Target, the DNA-binding transcriptional regulator Cro from an uncultured Caudovirales phage: MQMEKSTAIRLAGSQTKLAAILGISQAAIAQWGEDVPMMRIYQLKSLKPKWFKNQEKKSLPPLTMAQ

Starting antibody Fv, with each chain numbered sequentially: VH: QVQLVQSGAEVKKPGSSVKVSCKASGGTFSRYIIGWVRQAPGQGLEWVGSVIPEYDNANYARKFQGRVTITADKSSNIAYMELTSLRFEDTAVYYCARLMIYYTSSGVLRLANVFDVWGQGTTVTVSS VL: QSALTQPPSASGSPGQSVTISCTGTYNYNANVDRVSWYQQHAGKVPKLMIFEVSKRLSGVPDRFSGSKSGNTASLTVSGLQAEDEADYYCSSEDEVTSAAVFGGGTKLTVL

All structures and binding effects here are computed predictions, not experimental results.

## Candidate 1

What do light-chain S58T and E95H do to the starting design? They are predicted to weaken binding greatly, leaving no reliable pose. S58 only grazes target Q67, whereas E95 in CDR-L3 rests on target I24 and hydrogen-bonds to S25 and W32. Histidine may be a poor substitute in that polar network.

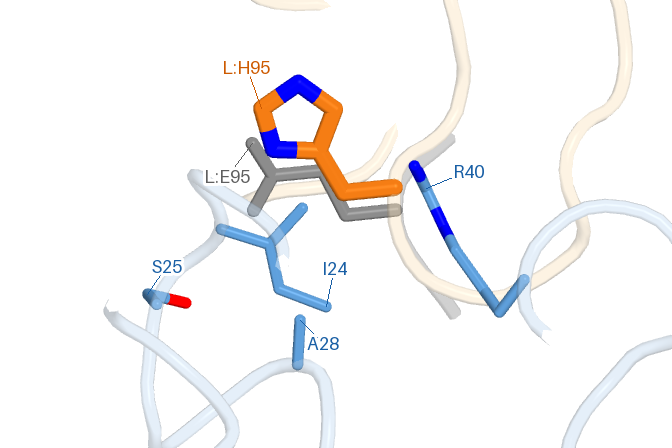
Light-chain E95H near target I24, S25, A28 and R40, with the old side chain gray, the new one orange and target residues blue. Throughout, dashed lines are the polar contacts of just the one model drawn; the text follows the consensus of the predictions, so the two can differ.

## Candidate 2

How does heavy-chain L111F fare with light-chain R56L and S98R? The set is predicted to be strongly deleterious, with no dependable pose. L111 in CDR-H3 sits against target M39, Y42 and Q43, S98 touches M39, and R56 is peripheral. Two larger side chains beside M39 could crowd the interface.

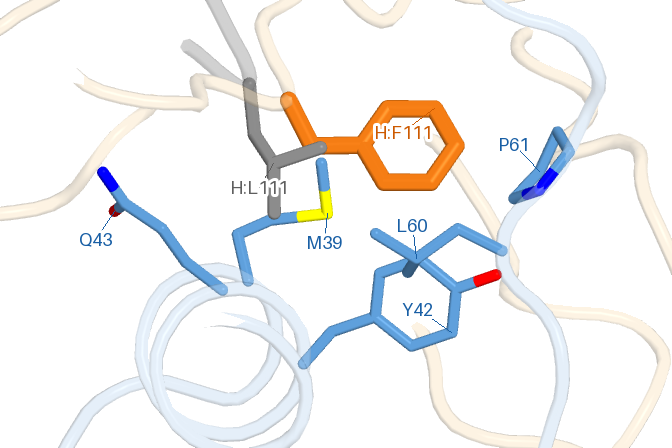
Heavy-chain L111F, overlaid on the earlier pose, with target M39, Y42 and Q43.

## Candidate 3

Do heavy-chain Y32L and light-chain Y28D and R34Y matter? Together they are predicted to be neutral, so the baseline stays. In CDR-L1, aspartate gives up Y28's packing and hydrogen bond at target Q31, while Y34 retains the bond to the target's G23 backbone and adds packing. Heavy-chain Y32 has little contact to lose.

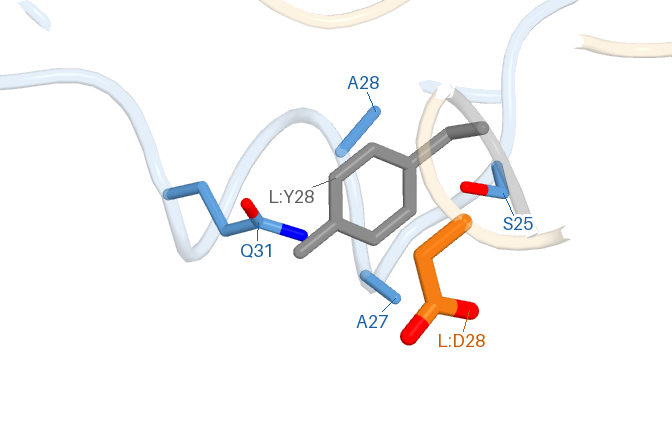
Light-chain Y28D beside target S25, A27, A28 and Q31.

## Candidate 4

What about heavy-chain I52V and R110T? Predicted binding hardly changes, and neither is kept. The shorter valine in CDR-H2 reaches target Y42 but no longer M38 or M39, and threonine lacks R110's bond to the target's G23 backbone. A new bond from light-chain N29 to target Q31 may compensate.

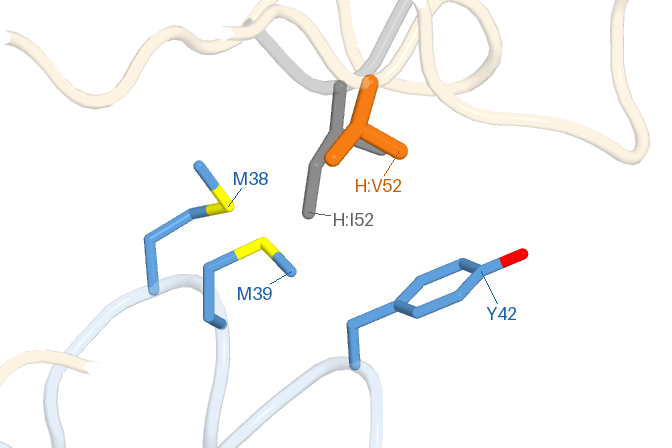
Heavy-chain I52V with target M38, M39 and Y42.

## Candidate 5

What follows from heavy-chain I101V and L111E, both in CDR-H3? They are predicted to weaken binding, and the pose becomes uncertain. In the baseline, I101 lies against target P61 and L63. Glutamate at 111 would bring a charge against target M39 and Y42, a plausible cost, though the mutations are not tested separately.

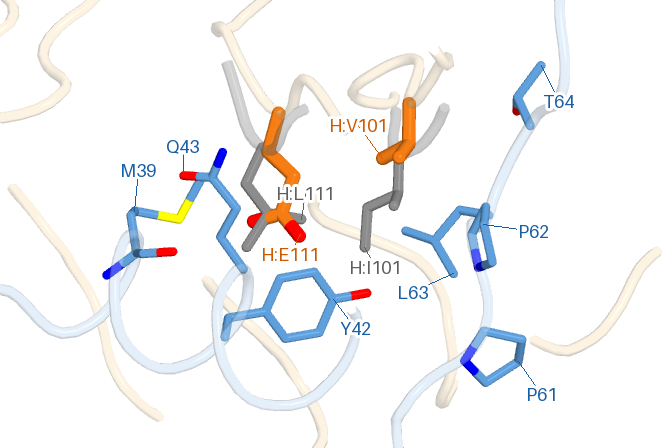
Heavy-chain I101V and L111E near target M39, Y42, Q43, P61 and L63.

## Candidate 6

How do heavy-chain I101L and V108T perform with light-chain S98T? The trio is predicted to be beneficial and becomes the baseline. In CDR-L3, T98 extends serine's contact with target M39 to R40, and the backbone of light-chain E95 also bonds to R40. L101 loses its hold on target P61, L63 and T64, and T108 makes little contact. Better engagement of R40 may outweigh those losses.

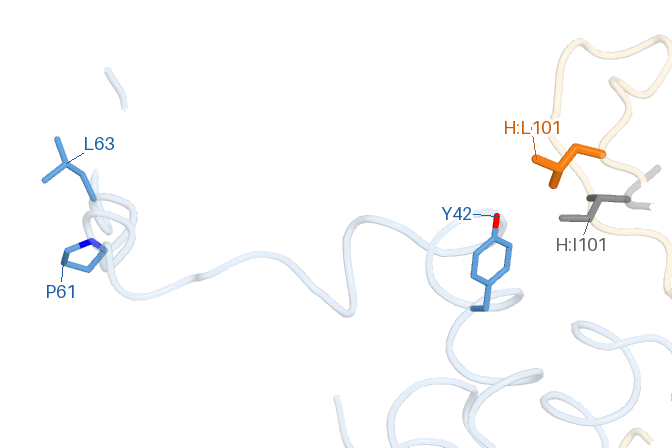
Heavy-chain I101L with target Y42, P61 and L63.

## Candidate 7

What happens with heavy-chain P53A and N57T in CDR-H2? They are predicted to strengthen binding, and both are carried forward. Position 53 has no lasting target contact either way, and T57 meets target M38 as asparagine does. Hydrogen bonds to target Y42 and K45 disappear, so the contacts do not explain the gain.

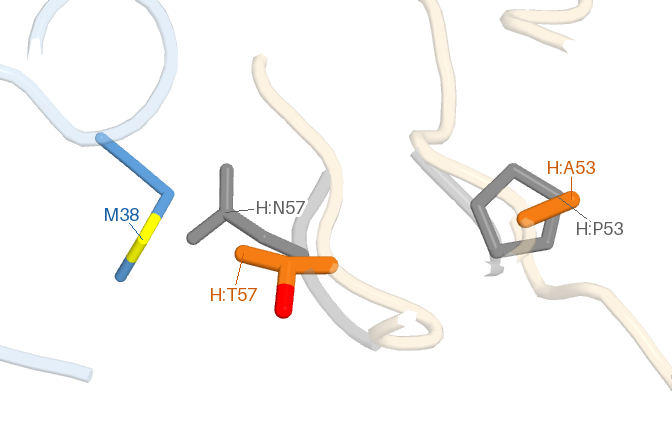
Heavy-chain N57T and P53A near target M38, with the old binder overlaid on the new pose.

## Candidate 8

Can heavy-chain R98N and light-chain D94Q be accommodated? The pair is predicted to weaken binding sharply. R98 only brushes target T64, and light-chain position 94 skims target R40 before and after. Heavy-chain M100 loses its packing on T64, hinting that R98, at the base of CDR-H3, supports the loop's shape.

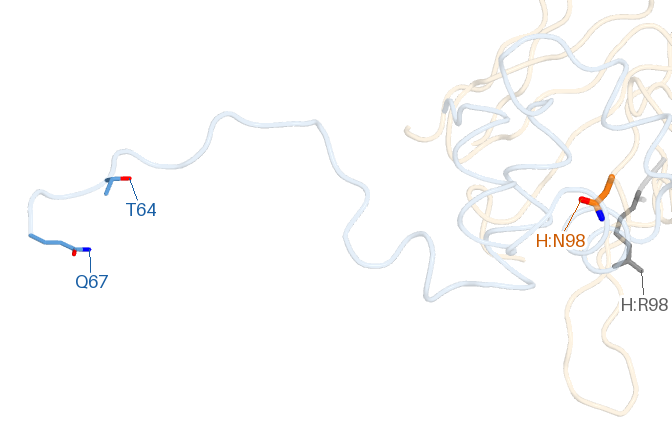
Heavy-chain R98N near target T64 and Q67.

## Candidate 9

And heavy-chain R98A with light-chain F51W? This combination is predicted to be highly deleterious. The framework tryptophan gains a contact with target M65, but A98 makes none, and heavy-chain M100 again leaves target T64. The repeated loss fits a structural role for R98 without proving it.

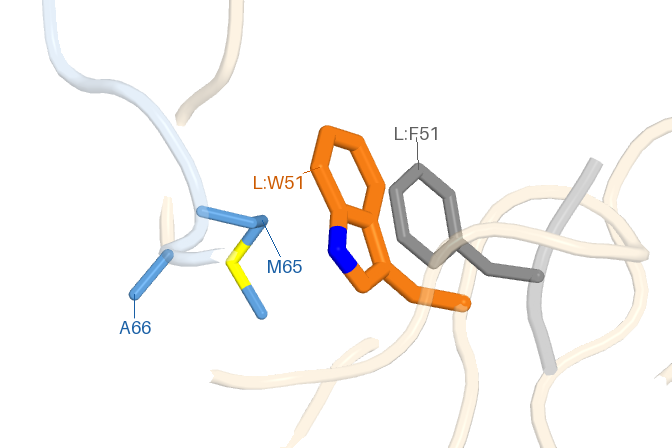
Light-chain F51W beside target M65 and A66.

## Candidate 10

What is the effect of heavy-chain R110N and L111V? Stronger binding is predicted, making this the baseline. N110 gives up the bond to the target's G23 backbone, while V111 keeps leucine's contacts with target M39 and Q43. Nearby, heavy-chain L101 now packs against target Y42 and T108 bonds to Q43. The smaller side chains may let CDR-H3 settle against this helix.

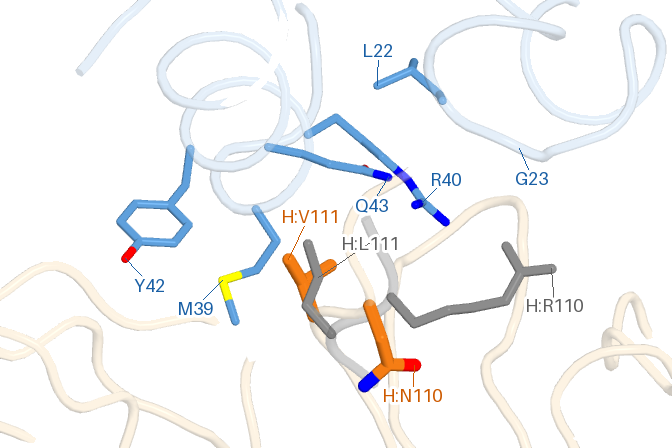
Heavy-chain L111V and R110N with target G23, M39, Y42 and Q43.

## Candidate 11

How does heavy-chain I52F combine with light-chain T98E? They are predicted to weaken binding substantially. F52 touches the same target residues as isoleucine, and E98 adds a salt bridge to target R40 and backbone bonds around M39. However, heavy-chain I33 loses target M39 and heavy-chain N59 loses M38, suggesting that the extra bulk displaces neighbors.

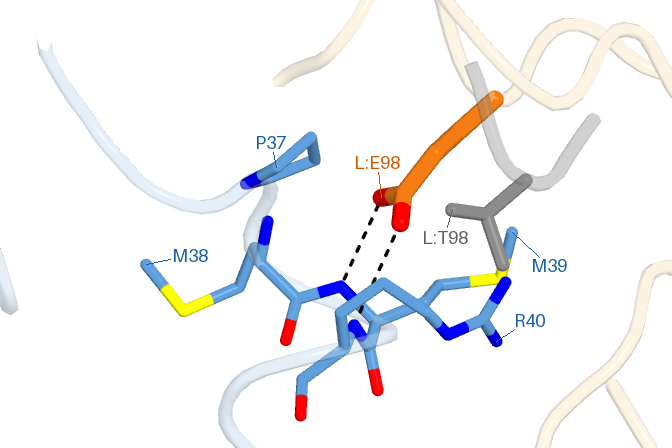
Light-chain T98E with target P37, M38, M39 and R40.

## Candidate 12

What do heavy-chain L109D and light-chain V96P bring? A large loss of binding is predicted. P96 preserves valine's contacts with target A28, Q31 and W32. D109 gains a bond to target S46 but loses leucine's hold on Q43, and other CDR-H3 contacts with target Y42 and L47 vanish. A charge beside nonpolar L47 may be the problem.

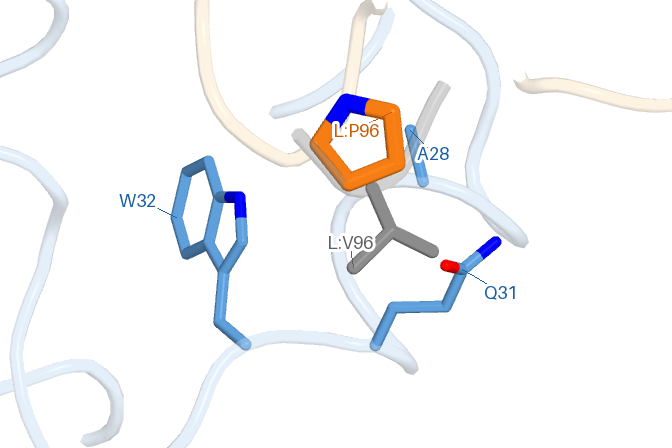
Light-chain V96P beside target A28, Q31 and W32.

## Candidate 13

Where do heavy-chain R31Y, I33V and A58V lead? They are predicted to be markedly deleterious. In CDR-H1, Y31 gains contacts with target Y42, L60 and P61, and V33 still meets M39 and Y42, while V58 makes no stable contact. The pose shifts, and heavy-chain L101 and Y103 lose target Y42 and L47, perhaps costing more than the tyrosine adds.

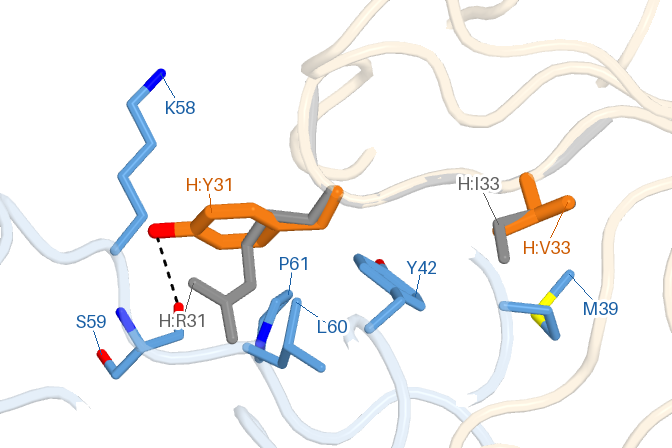
Heavy-chain R31Y and I33V near target M39, Y42, L60 and P61, with the old binder overlaid on the new pose.

## Candidate 14

What comes of light-chain V96L and T98D? Binding is predicted to be much weaker. L96 keeps target Q31 but loses A28 and W32, while D98 forms a salt bridge with target R40. Heavy-chain T108 also loses its bonds to the target's I21 and L22 backbone. Again, an added salt bridge does not rescue the pair.

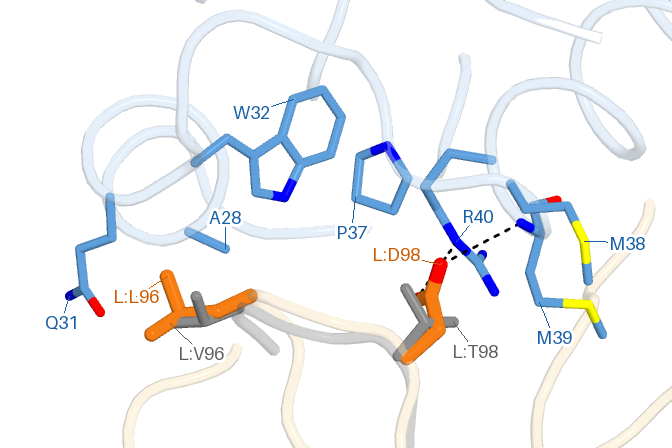
Light-chain T98D and V96L near target A28, Q31, W32, M39 and R40, with the old binder overlaid on the new pose.

## Candidate 15

How do light-chain E93W and V96Y fare in CDR-L3? They are predicted to weaken binding severely. W93 trades glutamate's salt bridge with target R40 for packing on M39, and Y96 retains only Q31 of valine's target partners. Heavy-chain T108's backbone partners are lost too, so the large rings may disturb how both chains sit.

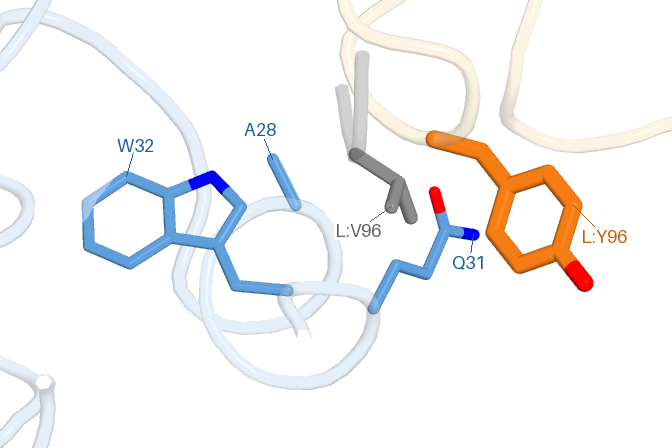
Light-chain V96Y with target A28, Q31 and W32.

## Candidate 16

What changes with heavy-chain R31L and light-chain T98L? The pair is predicted to be strongly deleterious. Position 31 stays at the fringe of target Y42. L98 still packs against target M39 and R40 but has no hydroxyl to bond to R40, and light-chain E93's salt bridge also disappears. R40 seems to need its polar partners.

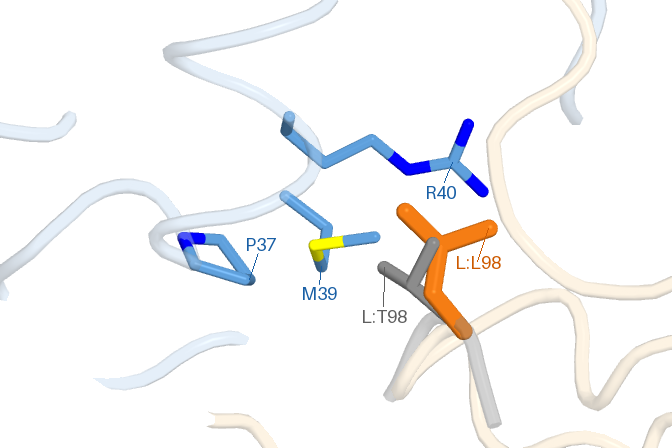
Light-chain T98L beside target P37, M39 and R40.

## Candidate 17

What results from heavy-chain Y103A and light-chain E93R? They are predicted to weaken binding greatly. Alanine in CDR-H3 no longer reaches target L47, and arginine replaces the acidic partner of target R40 with a like charge. Either change could account for the decline.

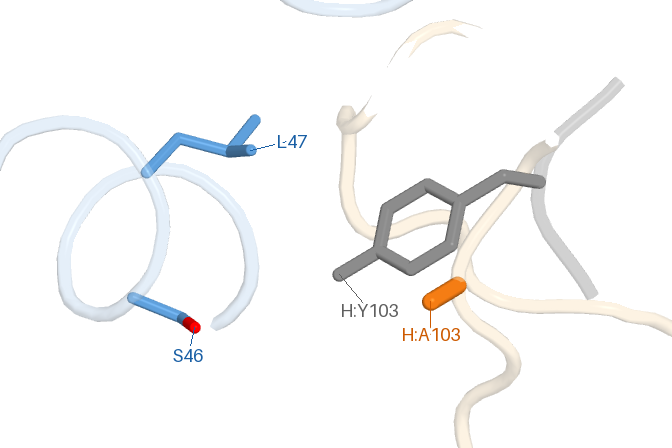
Heavy-chain Y103A near target S46 and L47.

## What the predictions favor

The best design is candidate 10, predicted to bind far more strongly than the start, with a confidently modelled interface. It carries heavy-chain P53A, N57T, I101L, V108T, R110N and L111V, plus light-chain S98T.

Final sequence: VH: QVQLVQSGAEVKKPGSSVKVSCKASGGTFSRYIIGWVRQAPGQGLEWVGSVIAEYDTANYARKFQGRVTITADKSSNIAYMELTSLRFEDTAVYYCARLMLYYTSSGTLNVANVFDVWGQGTTVTVSS VL: QSALTQPPSASGSPGQSVTISCTGTYNYNANVDRVSWYQQHAGKVPKLMIFEVSKRLSGVPDRFSGSKSGNTASLTVSGLQAEDEADYYCSSEDEVTTAAVFGGGTKLTVL

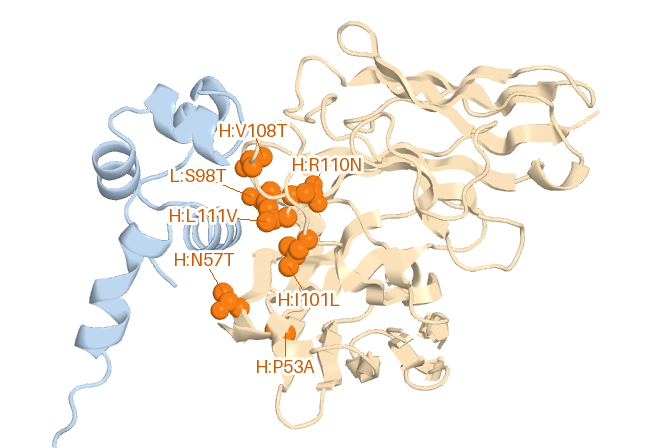
The final complex, with the target pale blue, the binder pale orange and side chains that differ from the start as orange spheres.

The predictions favor nonpolar cover for the target helix running from M38 to L47. Heavy-chain I33, I52, L101 and V111 supply moderately sized aliphatic side chains around target M39 and Y42, with Y55 also against Y42, while Y103 and L109 cover target L47. Heavy-chain T108 adds a small hydrogen-bonding side chain that reaches target Q43 and the I21 and L22 backbone.

On the light chain, they favor acidic E93 and small, polar T98 at target R40, E95 bonding to target S25, and compact V96 against target A28 and Q31.

They disfavor candidates that put an aromatic ring or a charge at heavy-chain 111, an acid at heavy-chain 109, or anything larger or charged at light-chain 98, as well as those replacing light-chain E93, E95 or V96 or heavy-chain R98. Because every mutation is tested alongside others, these preferences are inferences from combinations.